# Designing a nanobody against the phosphocarrier protein HPr

The target is HPr from Lachnospiraceae, a small protein that relays phosphoryl groups in bacterial sugar uptake. The site is a mostly helical surface where exposed leucines lie beside charged side chains.

Target sequence: MVSKKIVINNDLGIHLRPAGKLADAGMHYSCSIYLARNGKRVNGKSLLSILSLGIKKGYEVEIQCDGKDEQEALDAFVKILEDNG

Starting nanobody: QVQLQESGGGLVQAGGSLRLSCAASGQTSSIKAMGWFRQAPGKEREFVALIILREGLTYYADSVQGRFTISRDNAETTVYLQMNSLKPEDTAVYYCAASTSLAALYPEDYDYWGQGTQVTVSS

Predicted starting complex, target first:
């Protein structure tokens, strides 16, 4: 398992567009992918689950990837969040 | 390839209602989102409403929230825009659009577009 914490800088947080990019990207990886904040952990491949976290600007979110392609998945999610937030 | 056909546009008095339809044909199984955009003369094409087909999630521009409702036909890839309490500022050409991506908010996120249908709201 690999993980990384990121502070979200996008004024709108993880809204529909970045959440859609995460869910789309997550479908390319076989590993489990989770987003976590304040003890709540959701499926990072599910658009509805990602949106349910309600991540806003300034929030710290943790990306957790566990499986065969875990590092590649982590890198992809980090890039999406840094490019969009 | 996907083809989109809008219908239901027309002239309506302020305060009135119209229902737009958009039928998708072709390789529709790849479509993840459908939406409506509009363009008034001299302005950029702007977002109106979208629906994420699998999840049934709907999103609206602030200017139409509470007045417009996007919906879909469960049996076919057809979406509708119910427009209530119409105002003259809603006058525009309305375009249906379809995306193969869940990141489907801006015009550049949409892969397929209809030809547009005119909606004119008189005062």
């Amino acid at each position: 398992m690999v993980s990384k914490k990121i502070v979200i800088n996008n004024d709108l947080g993880i809204h529909l567009r970045p959440a859609g990019k995460l869910a789309d990207a997550g479908m390319h990886y076989s590993c489990s992918i989770y987003l976590a904040r304040n003890g709540k952990r959701v499926n990072g491949k599910s658009l509805l689950s990602i949106l349910s976290l309600g991540i806003k600007k300034g929030y710290e979110v943790e990306i957790q990837c566990d499986g065969k392609d875990e590092q590649e998945a982590l890198d992809a999610f980090v890039k999406i969040l840094e490019d969009n937030g | 390839q996907v083809q989109l056909q809008e219908s239901g546009g027309g002239l309506v008095q302020a305060g009135g209602s119209l229902r737009l339809s958009c039928a998708a044909s072709g390789q529709t199984s790849s479509i993840k989102a459908m939406g409506w955009f509009r363009q008034a003369p001299g302005k950029e094409r702007e977002f109106v409403a979208l629906i994420i087909l699998r999840e049934g999630l709907t999103y609206y521009a602030d200017s139409v929230q509470g007045r417009f409702t996007i919906s879909r036909d469960n049996a076919e890839t057809t979406v509708y825009l119910q427009m209530n309490s119409l105002k003259p500022e809603d006058t525009a050409v309305y375009y249906c659009a379809a995306s193969t991506s869940l990141a489907a908010l801006y015009p550049e996120d949409y892969d397929y577009w209809g030809q547009g249908t005119q909606v004119t709201v008189s005062s």

Residues are numbered sequentially along each chain, not by an antibody scheme. Every structure is predicted and every effect comes from scoring a modelled interface; nothing is measured.

Of the nanobody's three binding loops, CDR2 covers target Leu16, Leu47 and Leu48, while CDR3 lies along the target helix from Arg17 to Asp24. In CDR1, Lys32 forms a salt bridge with target Asp24. Each variant changes the reference, the best nanobody so far.

## 1. Positions 52 and 102

What happens if we change isoleucine 52 to threonine in CDR2 and leucine 102 to aspartate in CDR3?

The variant ranks far lower and cannot be placed reliably. Both original side chains touch target Leu47, and binder Leu102 also meets target Gly20 and Asp24. Lost hydrophobic packing and repulsion between aspartates are plausible causes.

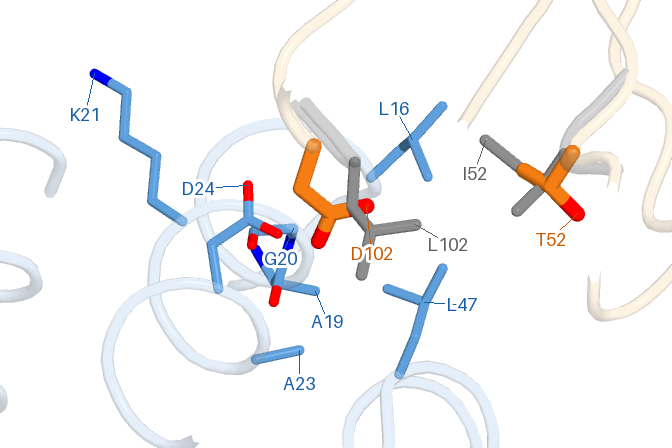
Asp102 and Thr52 overlaid on the reference pose near target Asp24 and Leu47, with old side chains gray, new ones orange and target residues blue. Each close-up shows one of several predicted models, with close polar atoms joined by dashes; the text goes by what most predictions agree on, which may be fewer bonds.

## 2. Position 102

What about leucine 102 to tyrosine alone?

This variant is predicted to bind more tightly and becomes the reference. Tyrosine keeps leucine's contacts, including a backbone hydrogen bond to target Asp24, and adds target Ala23. The ring probably covers the helix more fully, although binder Ala103 loses touch with target Lys21.

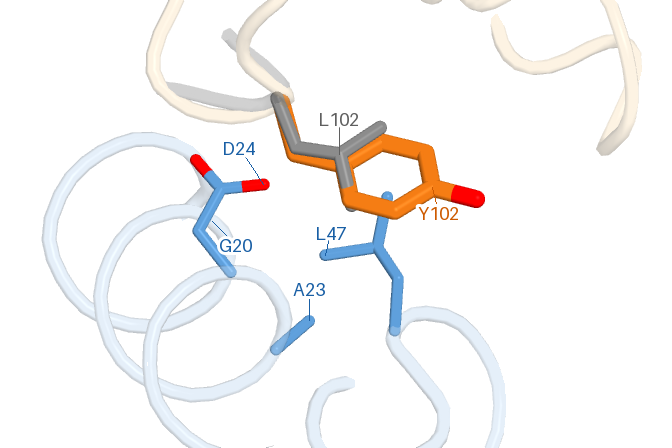
Leucine 102 to tyrosine, beside target Gly20, Ala23, Asp24 and Leu47.

## 3. Positions 101 and 103

How does CDR3 respond to serine 101 to asparagine with alanine 103 to glutamate?

The pair is computed to be strongly unfavorable, leaving no dependable pose. In the reference, Ser101 hydrogen-bonds to target Asp24 and Ala103 sits against target Arg17 and Gly20. Either larger side chain might crowd this close approach.

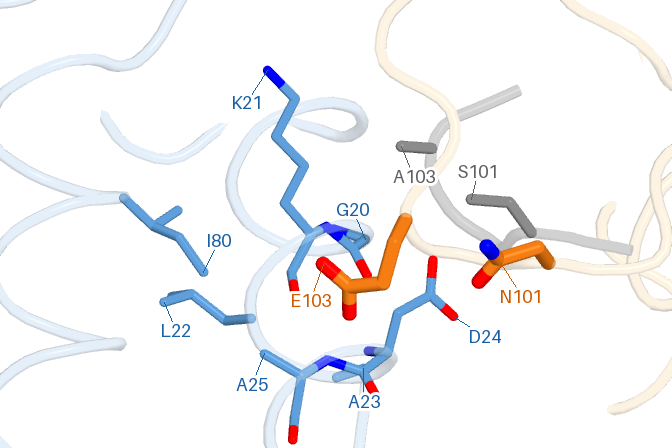
Asn101 and Glu103 overlaid on the reference pose near target Gly20, Lys21 and Asp24.

## 4. Positions 59 and 105

What follows from tyrosine 59 to arginine in CDR2 and leucine 105 to glutamate in CDR3?

The variant ranks higher, and both changes carry forward. Arg59 largely gives up tyrosine's contact with target Leu16, but Glu105 settles against target Arg17, which leucine only grazed. Charge attraction may help, though the two changes are not separated.

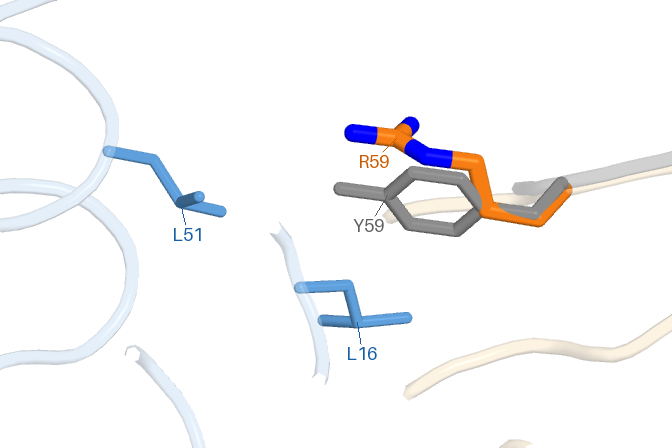
Tyrosine 59 to arginine, near target Leu16 and Leu51.

## 5. Positions 107 and 111

What would you expect from proline 107 to leucine and aspartate 111 to asparagine, both in CDR3?

They are predicted to stabilize the complex greatly, giving a new reference. Neither position touches the target steadily, before or after. Elsewhere, binder Glu105 gains a hydrogen bond to target His15 and contact with target Leu16, and binder Leu57 recovers a contact with target Leu48 lost in variant 4. The effect may be indirect, through loop shape.

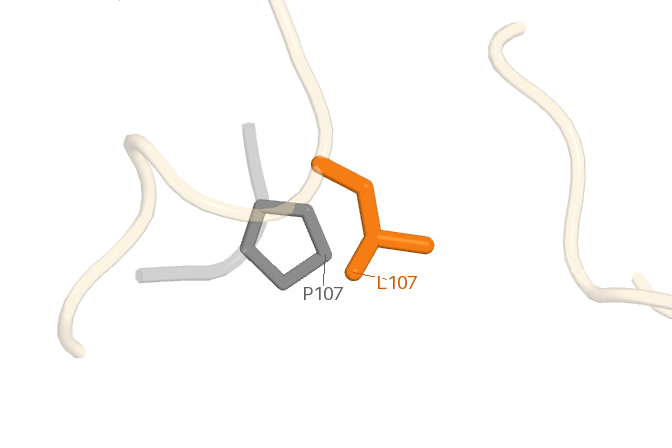
Proline 107 to leucine, with no target residue near enough to draw.

## 6. Position 103

How does alanine 103 to aspartate fare?

Predicted binding is far weaker, and the nanobody's placement becomes uncertain. Alanine's methyl group now nestles among target Arg17, Gly20 and Lys21. Despite the positive charges nearby, there is probably too little room for a carboxylate and its surrounding water.

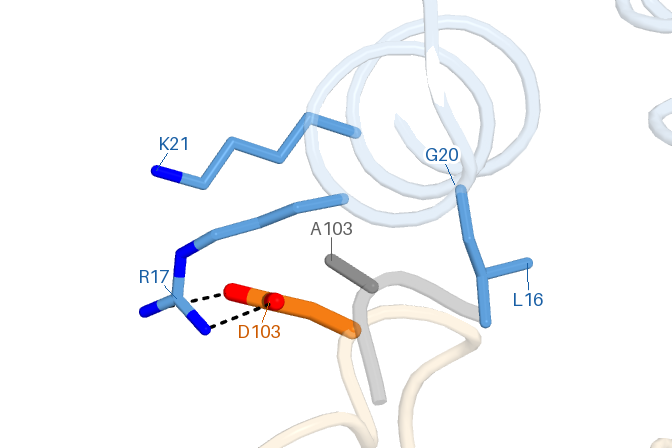
Alanine 103 to aspartate, beside target Arg17, Gly20 and Lys21.

## 7. Positions 57 and 109

And leucine 57 to isoleucine in CDR2, with aspartate 109 to isoleucine in CDR3?

The variant is far inferior by the score and yields no trustworthy pose. The reference's Leu57 touches target Leu48, while its Asp109 forms a salt bridge with target Arg17. Isoleucine cannot supply that charge, making position 109 the likelier cause.

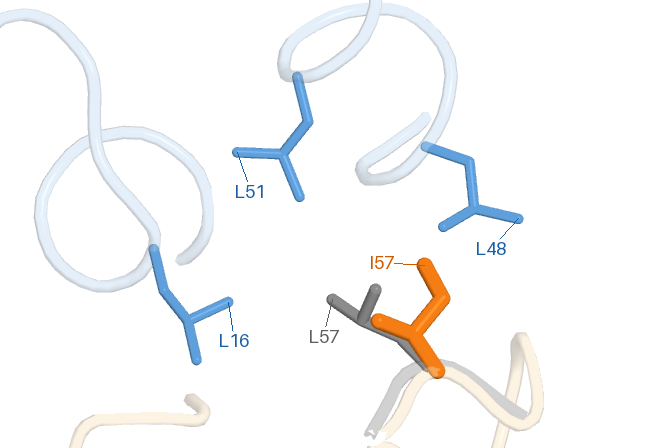
Leucine 57 to isoleucine, overlaid on the reference pose near target Leu16, Leu48 and Leu51.

## 8. Positions 56 and 100

What do glycine 56 to alanine in CDR2 and threonine 100 to leucine in CDR3 do?

The rank is essentially unchanged, so the reference stays. Neither position makes lasting target contact in either form. Binder Leu57 loses target Leu48, suggesting that this contact is dispensable.

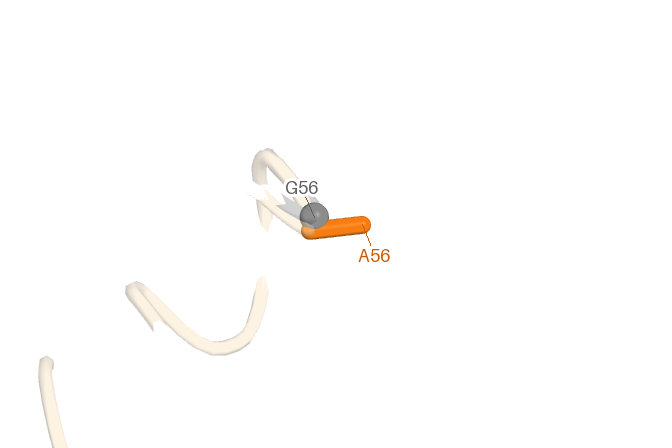
Glycine 56 to alanine, with no target residue within drawing range.

## 9. Position 102

Where does tyrosine 102 to valine take us?

It is predicted to bind more weakly. Valine still reaches target Gly20 and Leu47, but loses target Ala23 and Asp24, including the backbone hydrogen bond. A short, branched side chain seems unable to span this patch.

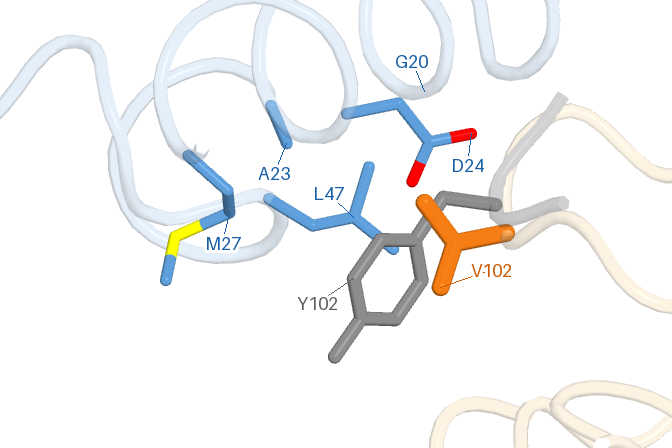
Tyrosine 102 to valine, beside target Gly20, Ala23, Asp24 and Leu47.

## 10. Positions 101 and 102

What if we combine serine 101 to phenylalanine with tyrosine 102 to tryptophan?

The variant ranks far lower, and no reliable arrangement emerges. Phenylalanine lacks the hydroxyl that bonds to target Asp24, and two bulky rings may overfill the space against the helix. Tryptophan's own effect remains unknown.

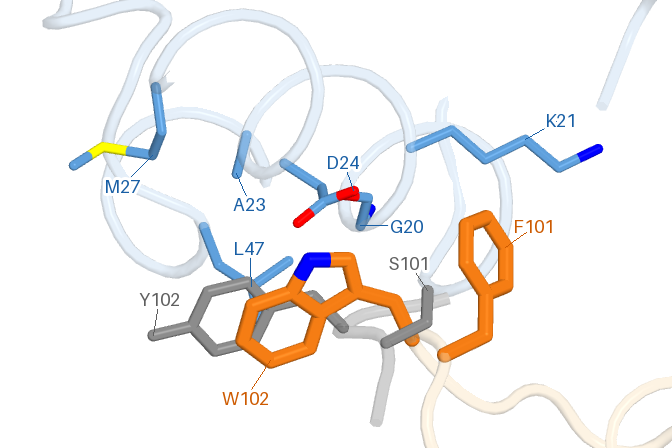
The new Phe101 and Trp102 near target Gly20, Asp24, Met27 and Leu47.

## 11. Position 109

What is the effect of aspartate 109 to glutamine?

It is predicted to destabilize the complex severely, leaving the pose unresolved. Glutamine is polar but longer and neutral, so it cannot keep the salt bridge to target Arg17. As in variant 7, the negative charge appears important.

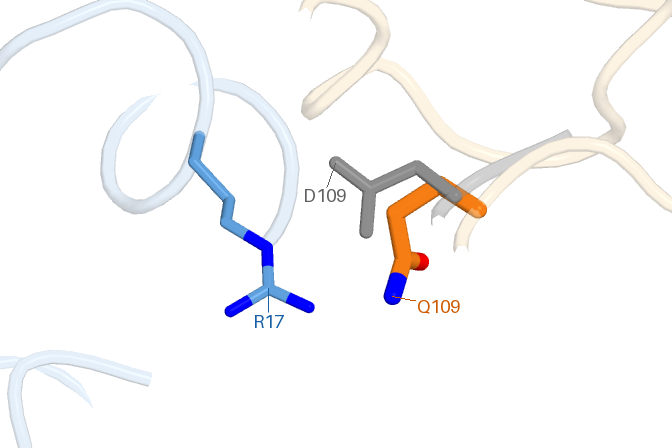
Aspartate 109 to glutamine, overlaid on the reference pose beside target Arg17.

## 12. Positions 52 and 105

How about isoleucine 52 to leucine with glutamate 105 to tyrosine?

This is computed to be highly unfavorable. Binder Glu105 hydrogen-bonds to target His15 and the backbone of target Leu16 and Arg17, at the start of a helix, where exposed amide groups typically welcome negative charge. Tyrosine only brushes that spot, and binder Leu52 scarcely reaches target Leu47. Both losses may count.

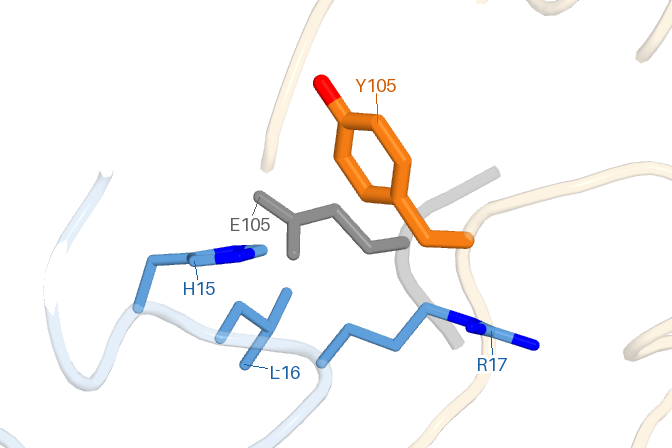
Glutamate 105 to tyrosine, beside target His15, Leu16 and Arg17.

## 13. Positions 102 and 108

What comes of tyrosine 102 to serine and glutamate 108 to aspartate in CDR3?

The variant ranks lower. Serine adds a side-chain hydrogen bond to target Asp24, but of the ring's packing partners it keeps only target Gly20. Position 108 just grazes target Arg17 either way. The added bond apparently cannot offset the lost coverage.

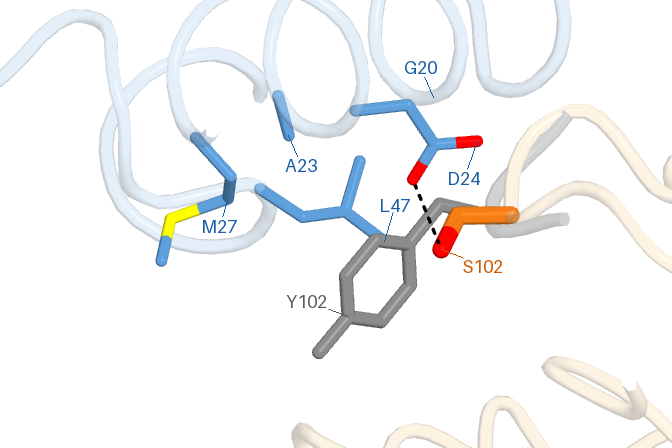
Tyrosine 102 to serine, near target Gly20, Ala23, Asp24 and Leu47.

## 14. Positions 59 and 105

What happens with arginine 59 to tyrosine and glutamate 105 to leucine, both returns to starting residues?

Binding is predicted to be much weaker. Tyr59 again rests on target Leu16, but Leu105 cannot make glutamate's hydrogen bonds and hardly meets target His15 or Arg17. The polar network probably outweighs the recovered packing.

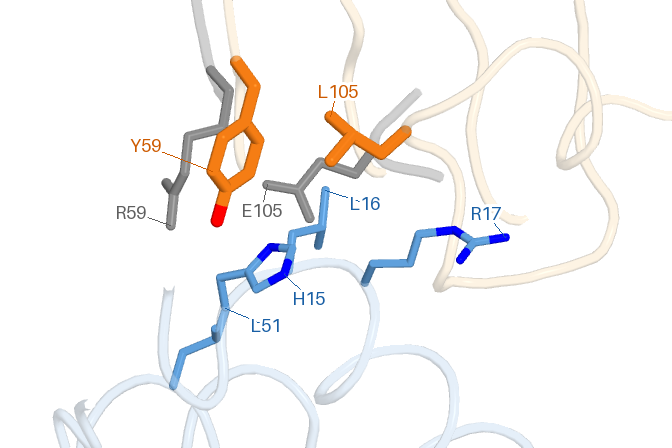
The restored Tyr59 and Leu105 near target His15, Leu16, Arg17 and Leu51.

## 15. Positions 103 and 106

How do alanine 103 to threonine and tyrosine 106 to valine fare in CDR3?

They are far inferior by the score. Thr103 loses target Arg17, and Val106 gives up nearly all the ring's contact with target His15 and Arg17. The bonds from binder Ser101 to target Asp24 and binder Glu105 to target His15 also vanish, suggesting that the loop shifts.

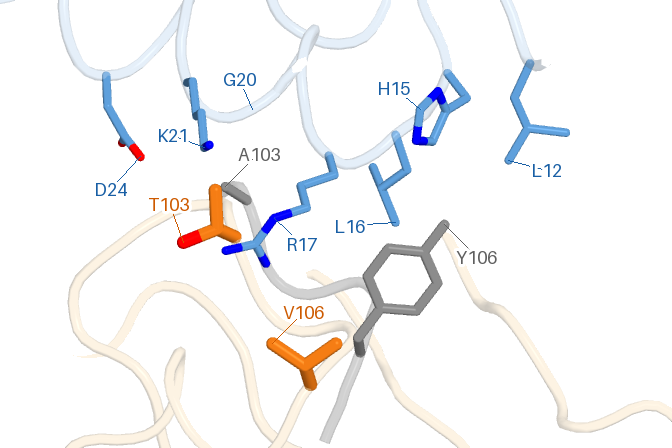
The new Thr103 and Val106 near target His15, Arg17, Gly20 and Lys21.

## 16. Positions 104 and 105

What if alanine 104 to aspartate and glutamate 105 to glycine move the negative charge along CDR3?

The variant ranks far lower. Asp104 engages target Leu16, which alanine only skimmed, and bonds to the backbone of target Arg17. Gly105, however, has no stable contact, and binder Ile52, Ser101 and Ala103 each lose an interaction. The acid's position and reach seem to matter, and glycine may also loosen the loop.

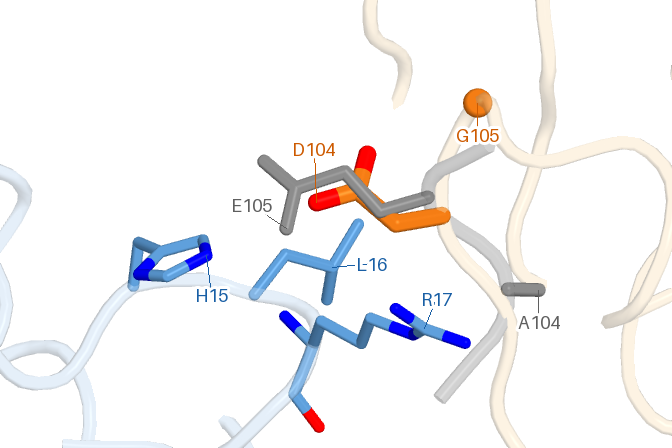
The new Asp104 and Gly105 beside target His15, Leu16 and Arg17.

## 17. Positions 57 and 102

What do you expect from leucine 57 to valine with tyrosine 102 to methionine?

The pair is computed to be unfavorable. Methionine keeps tyrosine's contacts except target Leu47, which binder Val57 and Glu55 now touch. With so much preserved, the contacts do not clearly explain the decline.

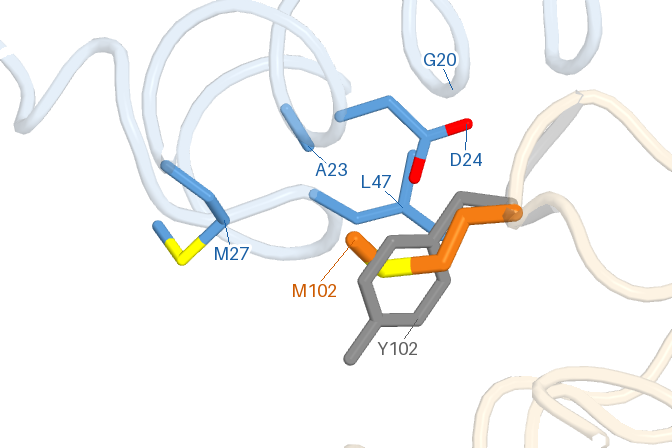
Tyrosine 102 to methionine, near target Gly20, Ala23, Asp24 and Leu47.

## 18. Positions 103 and 105

What results from alanine 103 to tryptophan with glutamate 105 to tyrosine?

They are predicted to destabilize the complex greatly, and no convincing pose remains. Tryptophan probably overfills alanine's space by target Gly20, while tyrosine removes the carboxylate that bonds to target His15 and the adjacent backbone.

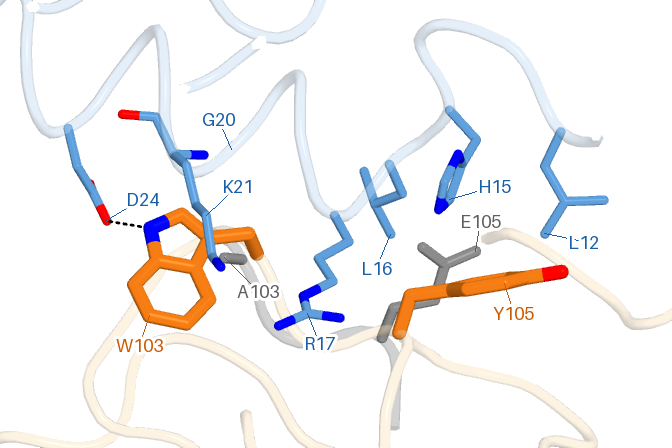
The new Trp103 and Tyr105 near target His15, Arg17, Gly20 and Lys21.

## What this target wants from a binder

The best design is variant 5, which ranks far higher than the start. It carries tyrosine 59 to arginine, leucine 102 to tyrosine, leucine 105 to glutamate, proline 107 to leucine and aspartate 111 to asparagine.

Final sequence: QVQLQESGGGLVQAGGSLRLSCAASGQTSSIKAMGWFRQAPGKEREFVALIILREGLTRYADSVQGRFTISRDNAETTVYLQMNSLKPEDTAVYYCAASTSYAAEYLEDYNYWGQGTQVTVSS

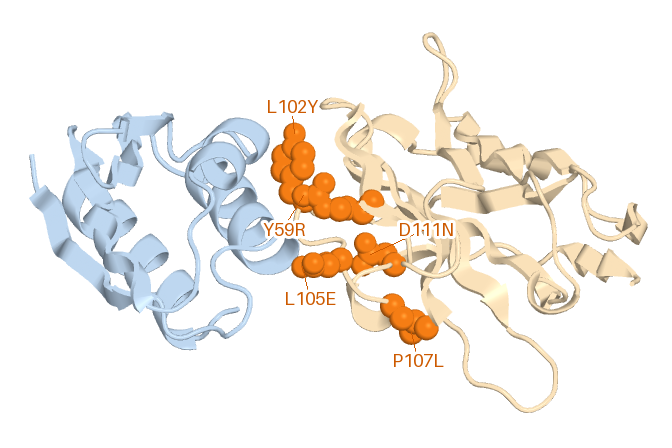
The final complex, with the target pale blue, the binder pale orange and side chains that differ from the start as orange spheres.

The predictions favor an interface carried by CDR3, with two acids: Glu105 bonding to target His15 and the neighboring backbone, and Asp109 pairing with target Arg17. Along the helix they prefer a broad Tyr102 beside a small Ala103. They also favor keeping binder Leu107 and Asn111 together, although neither steadily touches the target.

Support for binder Ser101 bonding to target Asp24, aromatic Tyr106 against target His15 and Arg17, and hydrophobic Ile52 against target Leu47 comes only from paired changes. Binder Leu50 and Leu57 cover further target leucines, and binder Lys32 keeps its salt bridge.

The predictions argue against neutralizing either acid, enlarging position 103 or trading the ring at 102 for a small side chain. Opposite charge nearby is not enough: an acid appears to suit this site only where it has the room and reach to meet its partner.